Our target is a cyclophilin-like domain-containing protein from Coriobacteriia, or possibly a single domain of it. The site we are looking at is a patch of strands and loops with a short stretch of helix, where exposed hydrophobic side chains lie among charged ones.

Here is the target: MTTIKLVFGNTEVFAQPNDSQTAKAFAEKLPVTIPVGGTGIDFCGRMPFALPYDEADVHSGWVNGDVNYNPHGGWFAVLYGDEEHSGRYGDQVVMGRIEGSELAKVQSLDGDFDLRIELA

And here is our starting binder, a nanobody: QWQLVESGGGLVQAGGSLRLSCTASGFIFDDYVMGWYRQTAGNEREWVAFITIGGITNYADSVKGRFTISRDNAKNTVYLQMNSLKPEDTAVYYCAATKYVHLSDRGVVEYWGQGTPVTVSS

This is the structural model for those sequences.
């Protein structure tokens, strides 16, 4: 029902937020622009605000396509790679997921962006 | 008691090559993203390259195509092969270890080496 649009320059990528308190709080802050850098496994940058979260939602690892908040480091991330080794990366709170066919769009991007995030 | 020990620095002429090594002990090397930073006198330490747990590499624009990072988990060692060196590459080079993918943020580096100086003469 609710869809988030992630705009990487000229590329639009659609994601579905989950129903966590973190995802709801994030949606209330939209639209937002977050400077992100590509790392080969994600696009990540400093979250410009603190979000509420349940400790029970904090976990290690990701599934490629996850749109995450790292509460301890204050990071926002769009994860697209290396999920088989992701279990060694902690402090992930999932806020949403990129729609299945959209993941390839993110995987084809490289470099740094001022990522615009808005309700679609 | 962890250690990161760099070696391989020195003096080289412009256009030349050096290979830096960093050997880790006292922590589980395989669980860490490894990277290299460099620092010139009077300047902030800057990110050069990193290699993830899965072997995915990333480079600063200033070194792309000239530098190659690699790791050998059996030897607890990360390498930086530096080719086509320029006087601008003169710096102290530091090995770094972190469990986060963003090595460009010095606040997330968990372990730092002591540094190995590199001088590139014209």
């Amino acid at each position: 029902m609710t869809t988030i649009k992630l705009v990487f320059g000229n590329t639009e990528v659609f994601a579905q937020p989950n129903d966590s308190q973190t995802a709801k709080a994030f949606a209330e802050k939209l639209p937002v622009t977050i400077p992100v850098g590509g790392t080969g496994i994600d696009f990540c940058g400093r979250m410009p605000f603190a979000l509420p979260y349940d400790e029970a939602d904090v976990h290690s690892g990701w599934v490629n396509g996850d749109v995450n908040y790292n509460p301890h480091g204050g990071w926002f991330a769009v994860l697209y790679g290396d999920e088989e080794h992701s279990g060694r990366y902690g402090d992930q709170v999932v806020m949403g997921r990129i729609e299945g066919s959209e993941l390839a769009k993110v995987q084809s991007l490289d470099g740094d962006f001022d990522l615009r995030i808005e309700l679609a | 008691q962890w250690q990161l020990v760099e070696s391989g620095g020195g003096l080289v002429q412009a256009g030349g090559s050096l290979r830096l090594s960093c050997t880790a002990s006292g922590f589980i090397f395989d669980d860490y993203v490894m990277g290299w930073y460099r620092q010139t006198a009077g300047n902030e330490r800057e990110w050069v390259a990193f290699i993830t747990i899965g072997g995915i590499t990333n480079y600063a624009d200033s070194v792309k195509g000239r530098f190659t990072i690699s790791r050998d988990n059996a030897k607890n060692t990360v390498y930086l092969q530096m080719n086509s060196l320029k006087p601008e590459d003169t710096a102290v080079y530091y090995c770094a270890a972190t469990k986060y993918v963003h090595l460009s943020d010095r606040g997330v580096v968990e372990y730092w080496g002591q540094g190995t100086p590199v001088t590139v003469s014209s």

Numbering runs sequentially along each chain, with no antibody scheme. All the structures and binding changes we discuss come from computation, and none from the bench.

At the start, the nanobody's CDR1 loop meets the target's Arg88 and Tyr89. CDR2 shares those two residues and covers target Thr39 through Ile41, while CDR3 reaches across to target Cys44, Arg46 and Trp75. A script picks the mutations, and each trial applies them to the best design so far, which we call the reference.

## Trial 1: Positions 52 and 105

We begin with Thr52→Asp in CDR2 and Asp105→Asn in CDR3. The threonine only grazes target Asp82 and Tyr89, while the aspartate forms a salt bridge with target Arg46 and rests against target Trp75.

This variant ranks worse, and its pose is uncertain. Neutralizing position 105 probably costs the salt bridge, and a new carboxylate near target Asp82 could add repulsion, but we cannot separate the two.

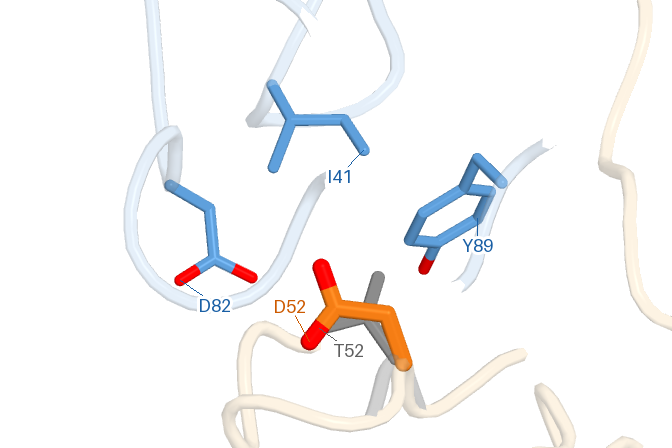
Thr52→Asp is laid onto the earlier pose, with the old side chain gray, the new one orange, and target Ile41, Asp82 and Tyr89 blue. In every panel, a dashed line is a polar contact in that particular model; the text follows the consensus of the predictions, so the two can differ.

## Trial 2: Positions 99 and 104

Next come Lys99→Arg and Ser104→Arg, both in CDR3. The lysine brushes target Tyr89, and the serine has no consistent partner.

The result is predicted to bind far more tightly and becomes our reference. Binder Arg99 stays at the margin, but Arg104 lies against target Gly37, hydrogen-bonds to the backbone of target Gly38 and forms a salt bridge with target Asp112. That long reach to a negative charge seems the likelier explanation, although neither mutation is tested alone.

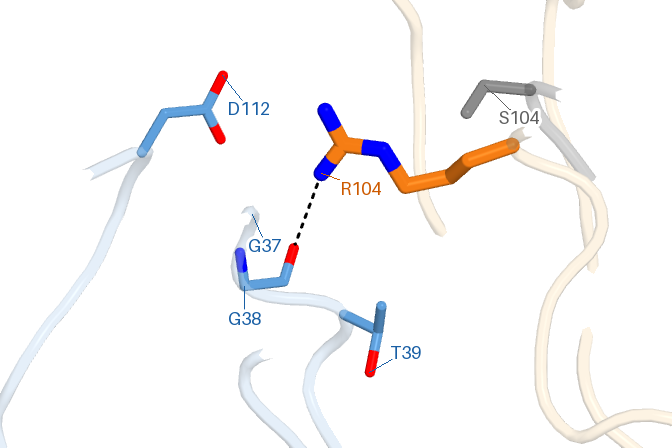
Ser104→Arg appears with target Gly37, Gly38, Thr39 and Asp112.

## Trial 3: Position 53

Now consider Ile53→Asp in CDR2, where the isoleucine nestles against the target's His85, Arg88 and Tyr89.

The calculation strongly disfavors it and gives no reliable pose. You might expect an aspartate to welcome a nearby arginine, but this spot apparently needs a nonpolar surface against the rings and the arginine's hydrocarbon stem.

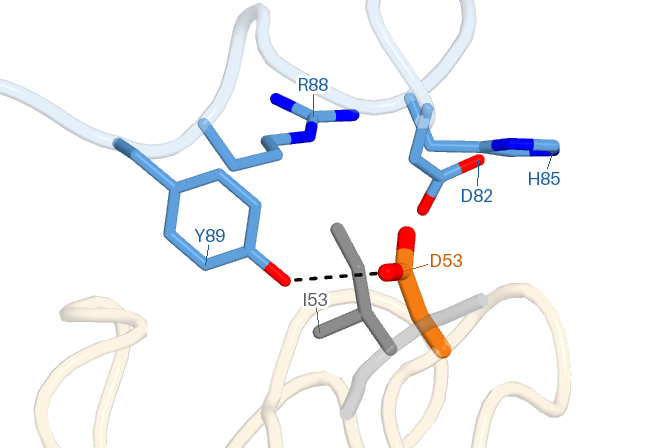
Ile53→Asp is shown beside target Asp82, His85, Arg88 and Tyr89.

## Trial 4: Position 99

Arg99→Tyr replaces a CDR3 side chain that only skims target Arg88 and Tyr89.

The variant underperforms in silico. Yet the tyrosine leans on target Arg88 and hydrogen-bonds to its backbone, and binder Val101 picks up target Trp62. These added contacts leave the result unexplained, and we keep the arginine.

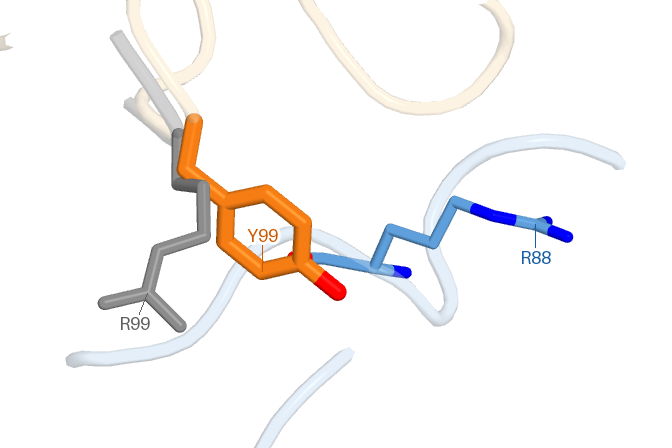
Here is Arg99→Tyr next to target Arg88.

## Trial 5: Positions 52 and 101

We pair Thr52→Leu in CDR2 with Val101→Ile in CDR3. In the reference, both residues touch target Ile41, and the valine also meets target Tyr89.

Together they are predicted to boost binding, so both carry forward. Leu52 stays on target Ile41, while Ile101 keeps the valine's partners and adds target Thr39, Asp42 and Trp62. Binder Ile53 gains a backbone hydrogen bond to target Tyr89, though binder Phe50 and Ile56 let go of target Thr39 and Asp82, respectively. Fuller hydrophobic packing around target Ile41 plausibly outweighs those losses.

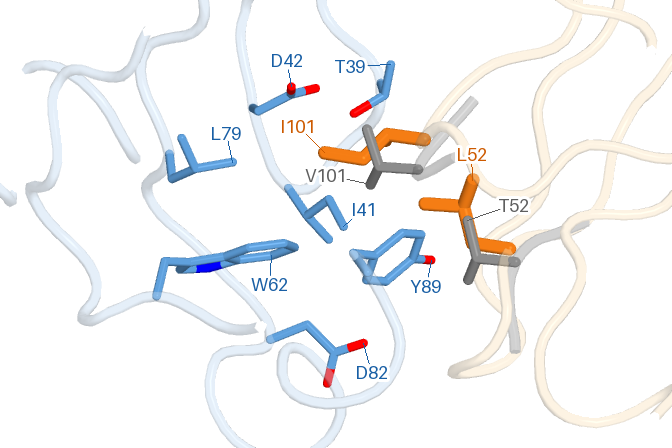
Val101→Ile and Thr52→Leu are drawn with target residues including Thr39, Ile41, Asp42, Trp62 and Tyr89.

## Trial 6: Positions 31 and 105

Asp31→Leu in CDR1 comes with Asp105→Glu in CDR3. These aspartates form salt bridges with target Arg88 and Arg46, respectively, and the second also touches target Trp75.

This design is predicted to bind far more weakly. The leucine still meets target Arg88 and the glutamate target Trp75, but both salt bridges are gone, which is the likely cost. Notice that glutamate keeps the charge, so length seems to matter too.

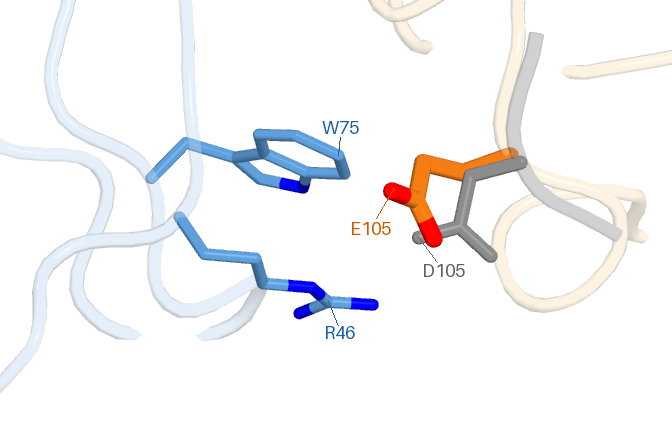
Asp105→Glu sits alongside target Arg46 and Trp75.

## Trial 7: Positions 53 and 104

Here we try Ile53→Leu and Arg104→Ser. The isoleucine lies against target Arg88 and Tyr89, with a backbone hydrogen bond to the latter. The arginine engages target Asp112 and the backbone of target Gly38.

The pair ranks far worse, with no dependable pose. Returning to serine presumably forfeits the salt bridge, so we cannot tell whether leucine's different branching also hurts.

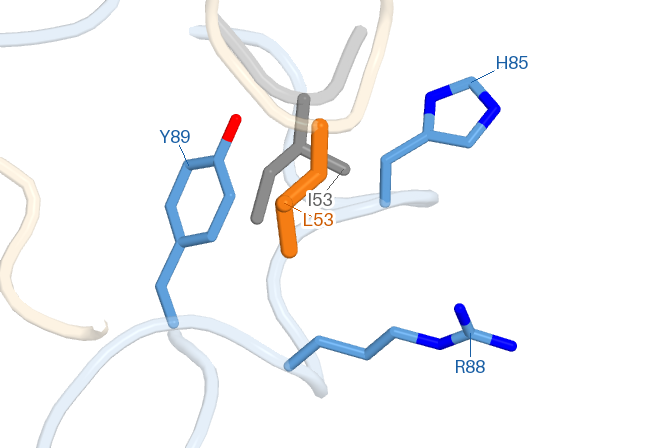
Ile53→Leu is pictured with target His85, Arg88 and Tyr89.

## Trial 8: Positions 52 and 104

Leu52→Asn changes a CDR2 contact with target Ile41, and Arg104→Tyr changes the CDR3 partner of target Gly38 and Asp112.

These mutations are predicted to diminish binding sharply. The tyrosine keeps the hydrogen bond to target Gly38 and spreads over target Gly37 through Thr39 and Cys44, but it cannot make a salt bridge. The asparagine hardly reaches the target, and binder Ile53 loses its backbone hydrogen bond. Extra aromatic contact apparently cannot repay the lost charge and leucine packing.

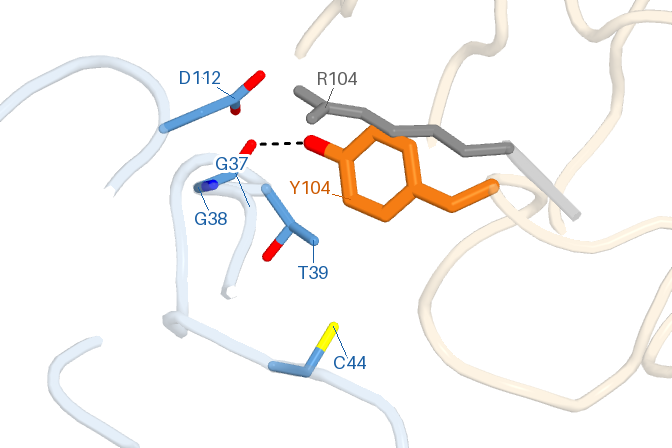
Arg104→Tyr is seen among target Gly37, Gly38, Thr39, Cys44 and Asp112.

## Trial 9: Positions 100 and 104

Within CDR3, we make Tyr100→His and Arg104→Phe. The tyrosine rests on target Gly73, Trp75 and Asp91, while the arginine holds target Gly38 and Asp112.

In silico, the variant underperforms badly, and its placement is unclear. Phenylalanine offers no charge and histidine a smaller ring, so either could be responsible.

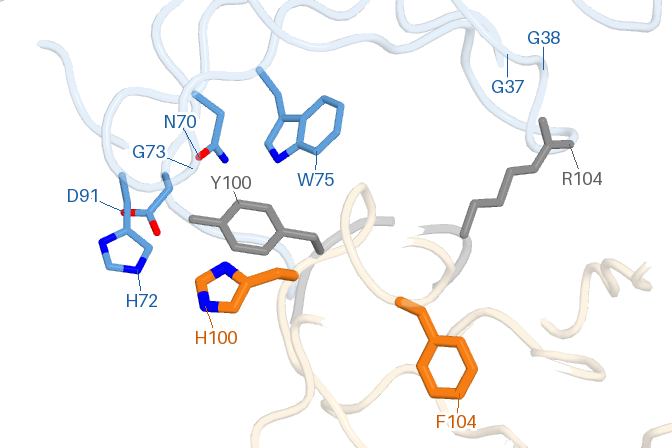
Tyr100→His and Arg104→Phe appear with target residues including Gly37, Gly38, Gly73, Trp75 and Asp91.

## Trial 10: Positions 58 and 100

Now we combine Asn58→Gln in CDR2 with Tyr100→Leu in CDR3. The asparagine touches target Thr39 and hydrogen-bonds to its backbone, and the tyrosine covers target Gly73, Trp75 and Asp91.

The combination is heavily disfavored by the calculation. Without a trustworthy pose, we can only suggest that glutamine overshoots the hydrogen bond or that leucine poorly replaces a flat ring.

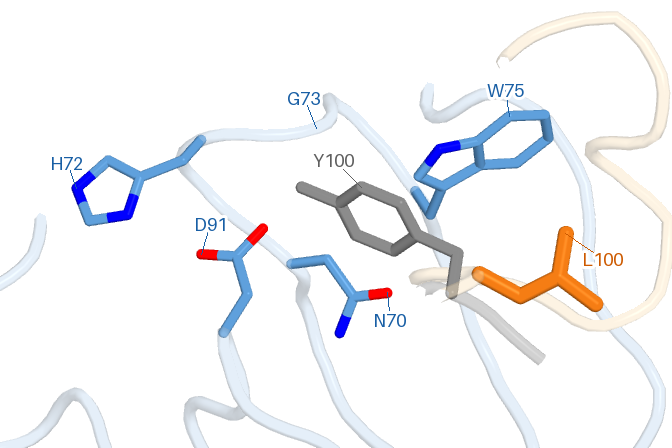
Tyr100→Leu is overlaid on the earlier pose near target Asn70, His72, Gly73, Trp75 and Asp91.

## Trial 11: Position 54

Gly54→Tyr puts a ring on a CDR2 residue that lightly touches target Asp82 and His85.

The mutant is predicted to bind more weakly. Its tyrosine settles against target His85, and binder Asp30 and Arg104 gain contacts, but binder Ile53 loses its backbone hydrogen bond to target Tyr89. Perhaps glycine permits a loop shape that its neighbor needs.

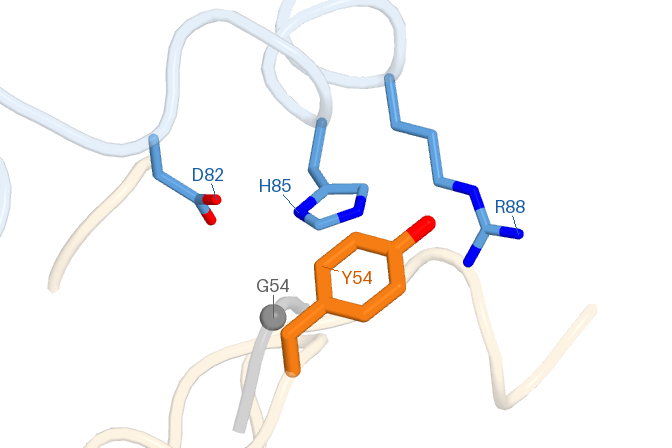
Gly54→Tyr is displayed with target Asp82, His85 and Arg88.

## Trial 12: Position 98

Thr98→Ser removes a methyl group from a CDR3 residue with no lasting target contact.

This one ranks better and becomes the reference. The serine has no regular partner on the target either, so direct contacts do not explain the gain. An effect on loop shape is one possibility.

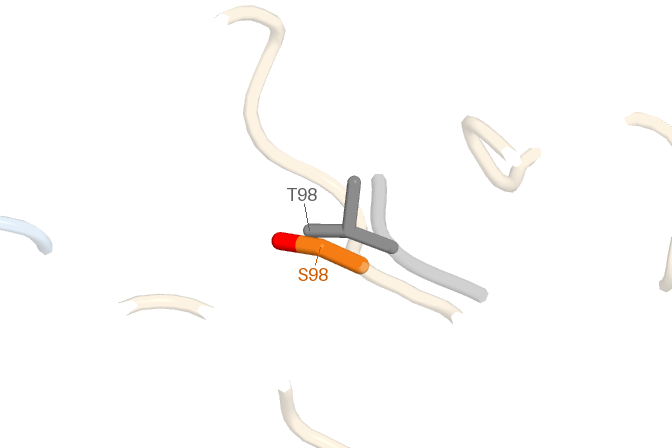
Thr98→Ser is shown with no target residue near enough to draw.

## Trial 13: Positions 53 and 104

Take Ile53→Arg together with Arg104→Gly. In our new reference, the isoleucine still sits on target Arg88 and Tyr89, and the arginine pairs with target Asp112.

The design is predicted to bind much more weakly, and no clear pose emerges. It probably brings a positive charge up against target Arg88 while also giving up a salt bridge.

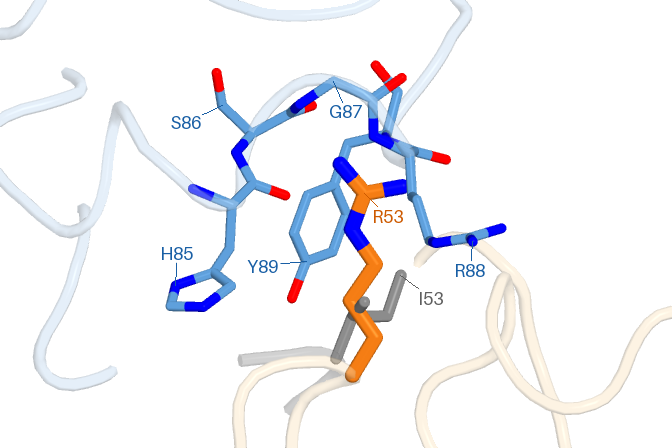
Ile53→Arg is superimposed on the earlier pose beside target His85 through Tyr89.

## Trial 14: Position 101

Ile101→Pro alters the CDR3 residue that contacts target Thr39, Ile41, Asp42, Trp62 and Tyr89.

It ranks far worse. Proline retains only target Ile41 and Tyr89, and next door, binder Tyr100 loses its hydrogen bonds to target Gly73 and Asp91. Binder Asp31 and Leu52 gain some packing, but the short, rigid ring seems both to underfill the space and to disturb the loop.

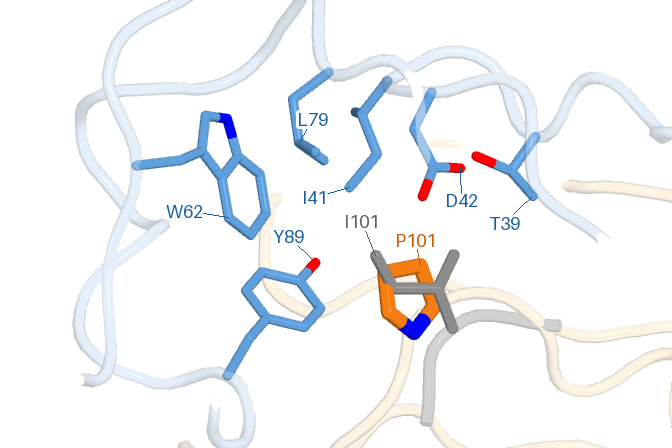
Ile101→Pro is drawn amid target Thr39, Ile41, Asp42, Trp62, Leu79 and Tyr89.

## Trial 15: Positions 52 and 108

We turn to Leu52→Phe in CDR2 and Val108→Asn in CDR3. The leucine presses on target Ile41, and the valine on target Trp75.

The pair is predicted to diminish binding greatly. The phenylalanine touches target Thr39 and Ile41, and binder Asp31 and His102 gain contacts. However, the asparagine only glances off target His72 and Trp75, and binder Tyr100 loses its hydrogen bonds. Lost nonpolar cover on the tryptophan, extra bulk at position 52, or both may be to blame.

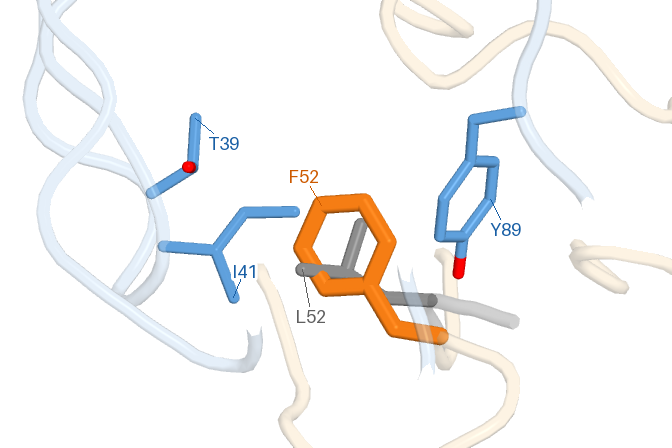
Leu52→Phe appears beside target Thr39, Ile41 and Tyr89.

## Trial 16: Positions 104 and 105

Arg104→Lys and Asp105→Ser change CDR3 neighbors that form salt bridges with target Asp112 and Arg46, respectively.

The calculation disfavors this variant. Lysine preserves its bridge and hydrogen-bonds to the backbone of target Gly38, whereas serine touches target Trp75 but loses Arg46. That missing charge pair is the likelier cause, though lysine could contribute.

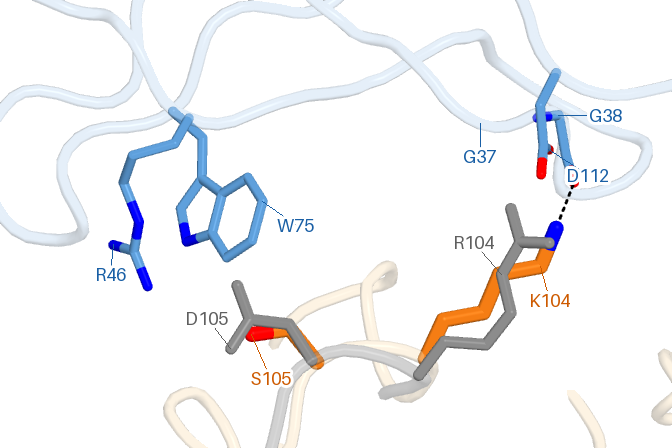
Arg104→Lys and Asp105→Ser are shown with target Gly37, Gly38, Arg46, Trp75 and Asp112.

## Trial 17: Position 100

With Tyr100→Asn, we replace a CDR3 ring that lies against target Gly73, Trp75 and Asp91, hydrogen-bonding to that glycine's backbone and to the aspartate.

The mutation underperforms in silico by a wide margin. Asparagine scarcely reaches target Trp75, and binder Ile101 loses target Thr39, Asp42 and Trp62. Contacts gained by binder Asp31, Phe50 and His102 do not compensate. The tyrosine appears both to grip the target and to position its neighbor.

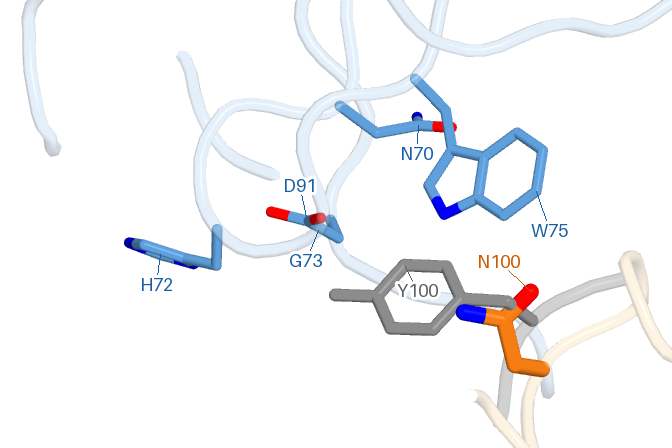
Tyr100→Asn is pictured near target Asn70, His72, Gly73, Trp75 and Asp91.

## Trial 18: Positions 31 and 99

Here Asp31→Ser in CDR1 accompanies Arg99→Phe in CDR3. The aspartate makes a salt bridge with target Arg88, and the arginine just brushes target Tyr89.

This design ranks worse. Serine touches and hydrogen-bonds to target Arg88, phenylalanine remains peripheral, and binder Ile53 slips off that same target arginine. A neutral hydrogen bond may be an incomplete substitute for the salt bridge, though the ring at position 99 may also cost something, as tyrosine does there.

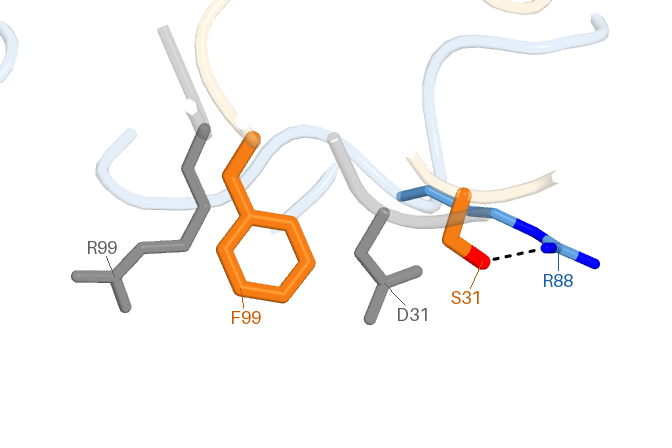
Asp31→Ser and Arg99→Phe are drawn with target Arg88.

## What the predictions favor

Our best design is the reference from trial 12, which ranks far better than the start and has a confidently predicted interface. It carries Thr52→Leu, Thr98→Ser, Lys99→Arg, Val101→Ile and Ser104→Arg.

Here is its sequence: QWQLVESGGGLVQAGGSLRLSCTASGFIFDDYVMGWYRQTAGNEREWVAFILIGGITNYADSVKGRFTISRDNAKNTVYLQMNSLKPEDTAVYYCAASRYIHLRDRGVVEYWGQGTPVTVSS

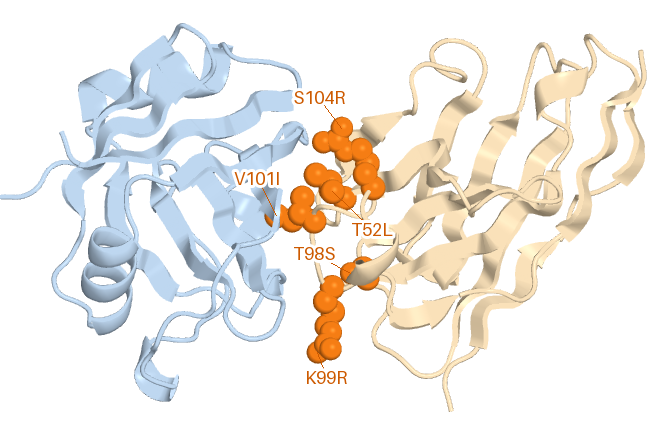
The whole final complex has the target in pale blue, the binder in pale orange, and side chains that differ from the start as orange spheres.

So what does this target want? The predictions favor aliphatic side chains around its Ile41 and Tyr89, supplied by binder Leu52, Ile53 and Ile101 with support from Val33 and Ile56. Around target Trp75, they favor binder Tyr100, with its ring and hydrogen bonds, accompanied by His102 and nonpolar Val108.

They also favor complementary charges: binder Asp31 for target Arg88, binder Asp105 for target Arg46, and a long, positive side chain at binder position 104 for target Asp112. The binder's Ser98 and Arg99 belong to the preferred design for less clear reasons.

Single mutations argue against aspartate at binder position 53, tyrosine at 54 or 99, asparagine at 100 and proline at 101. Paired mutations suggest, less directly, that we should avoid giving up any of the salt bridges. In these predictions, extra contacts are a poor trade when a charge pair or the fit of a neighboring residue is lost along the way.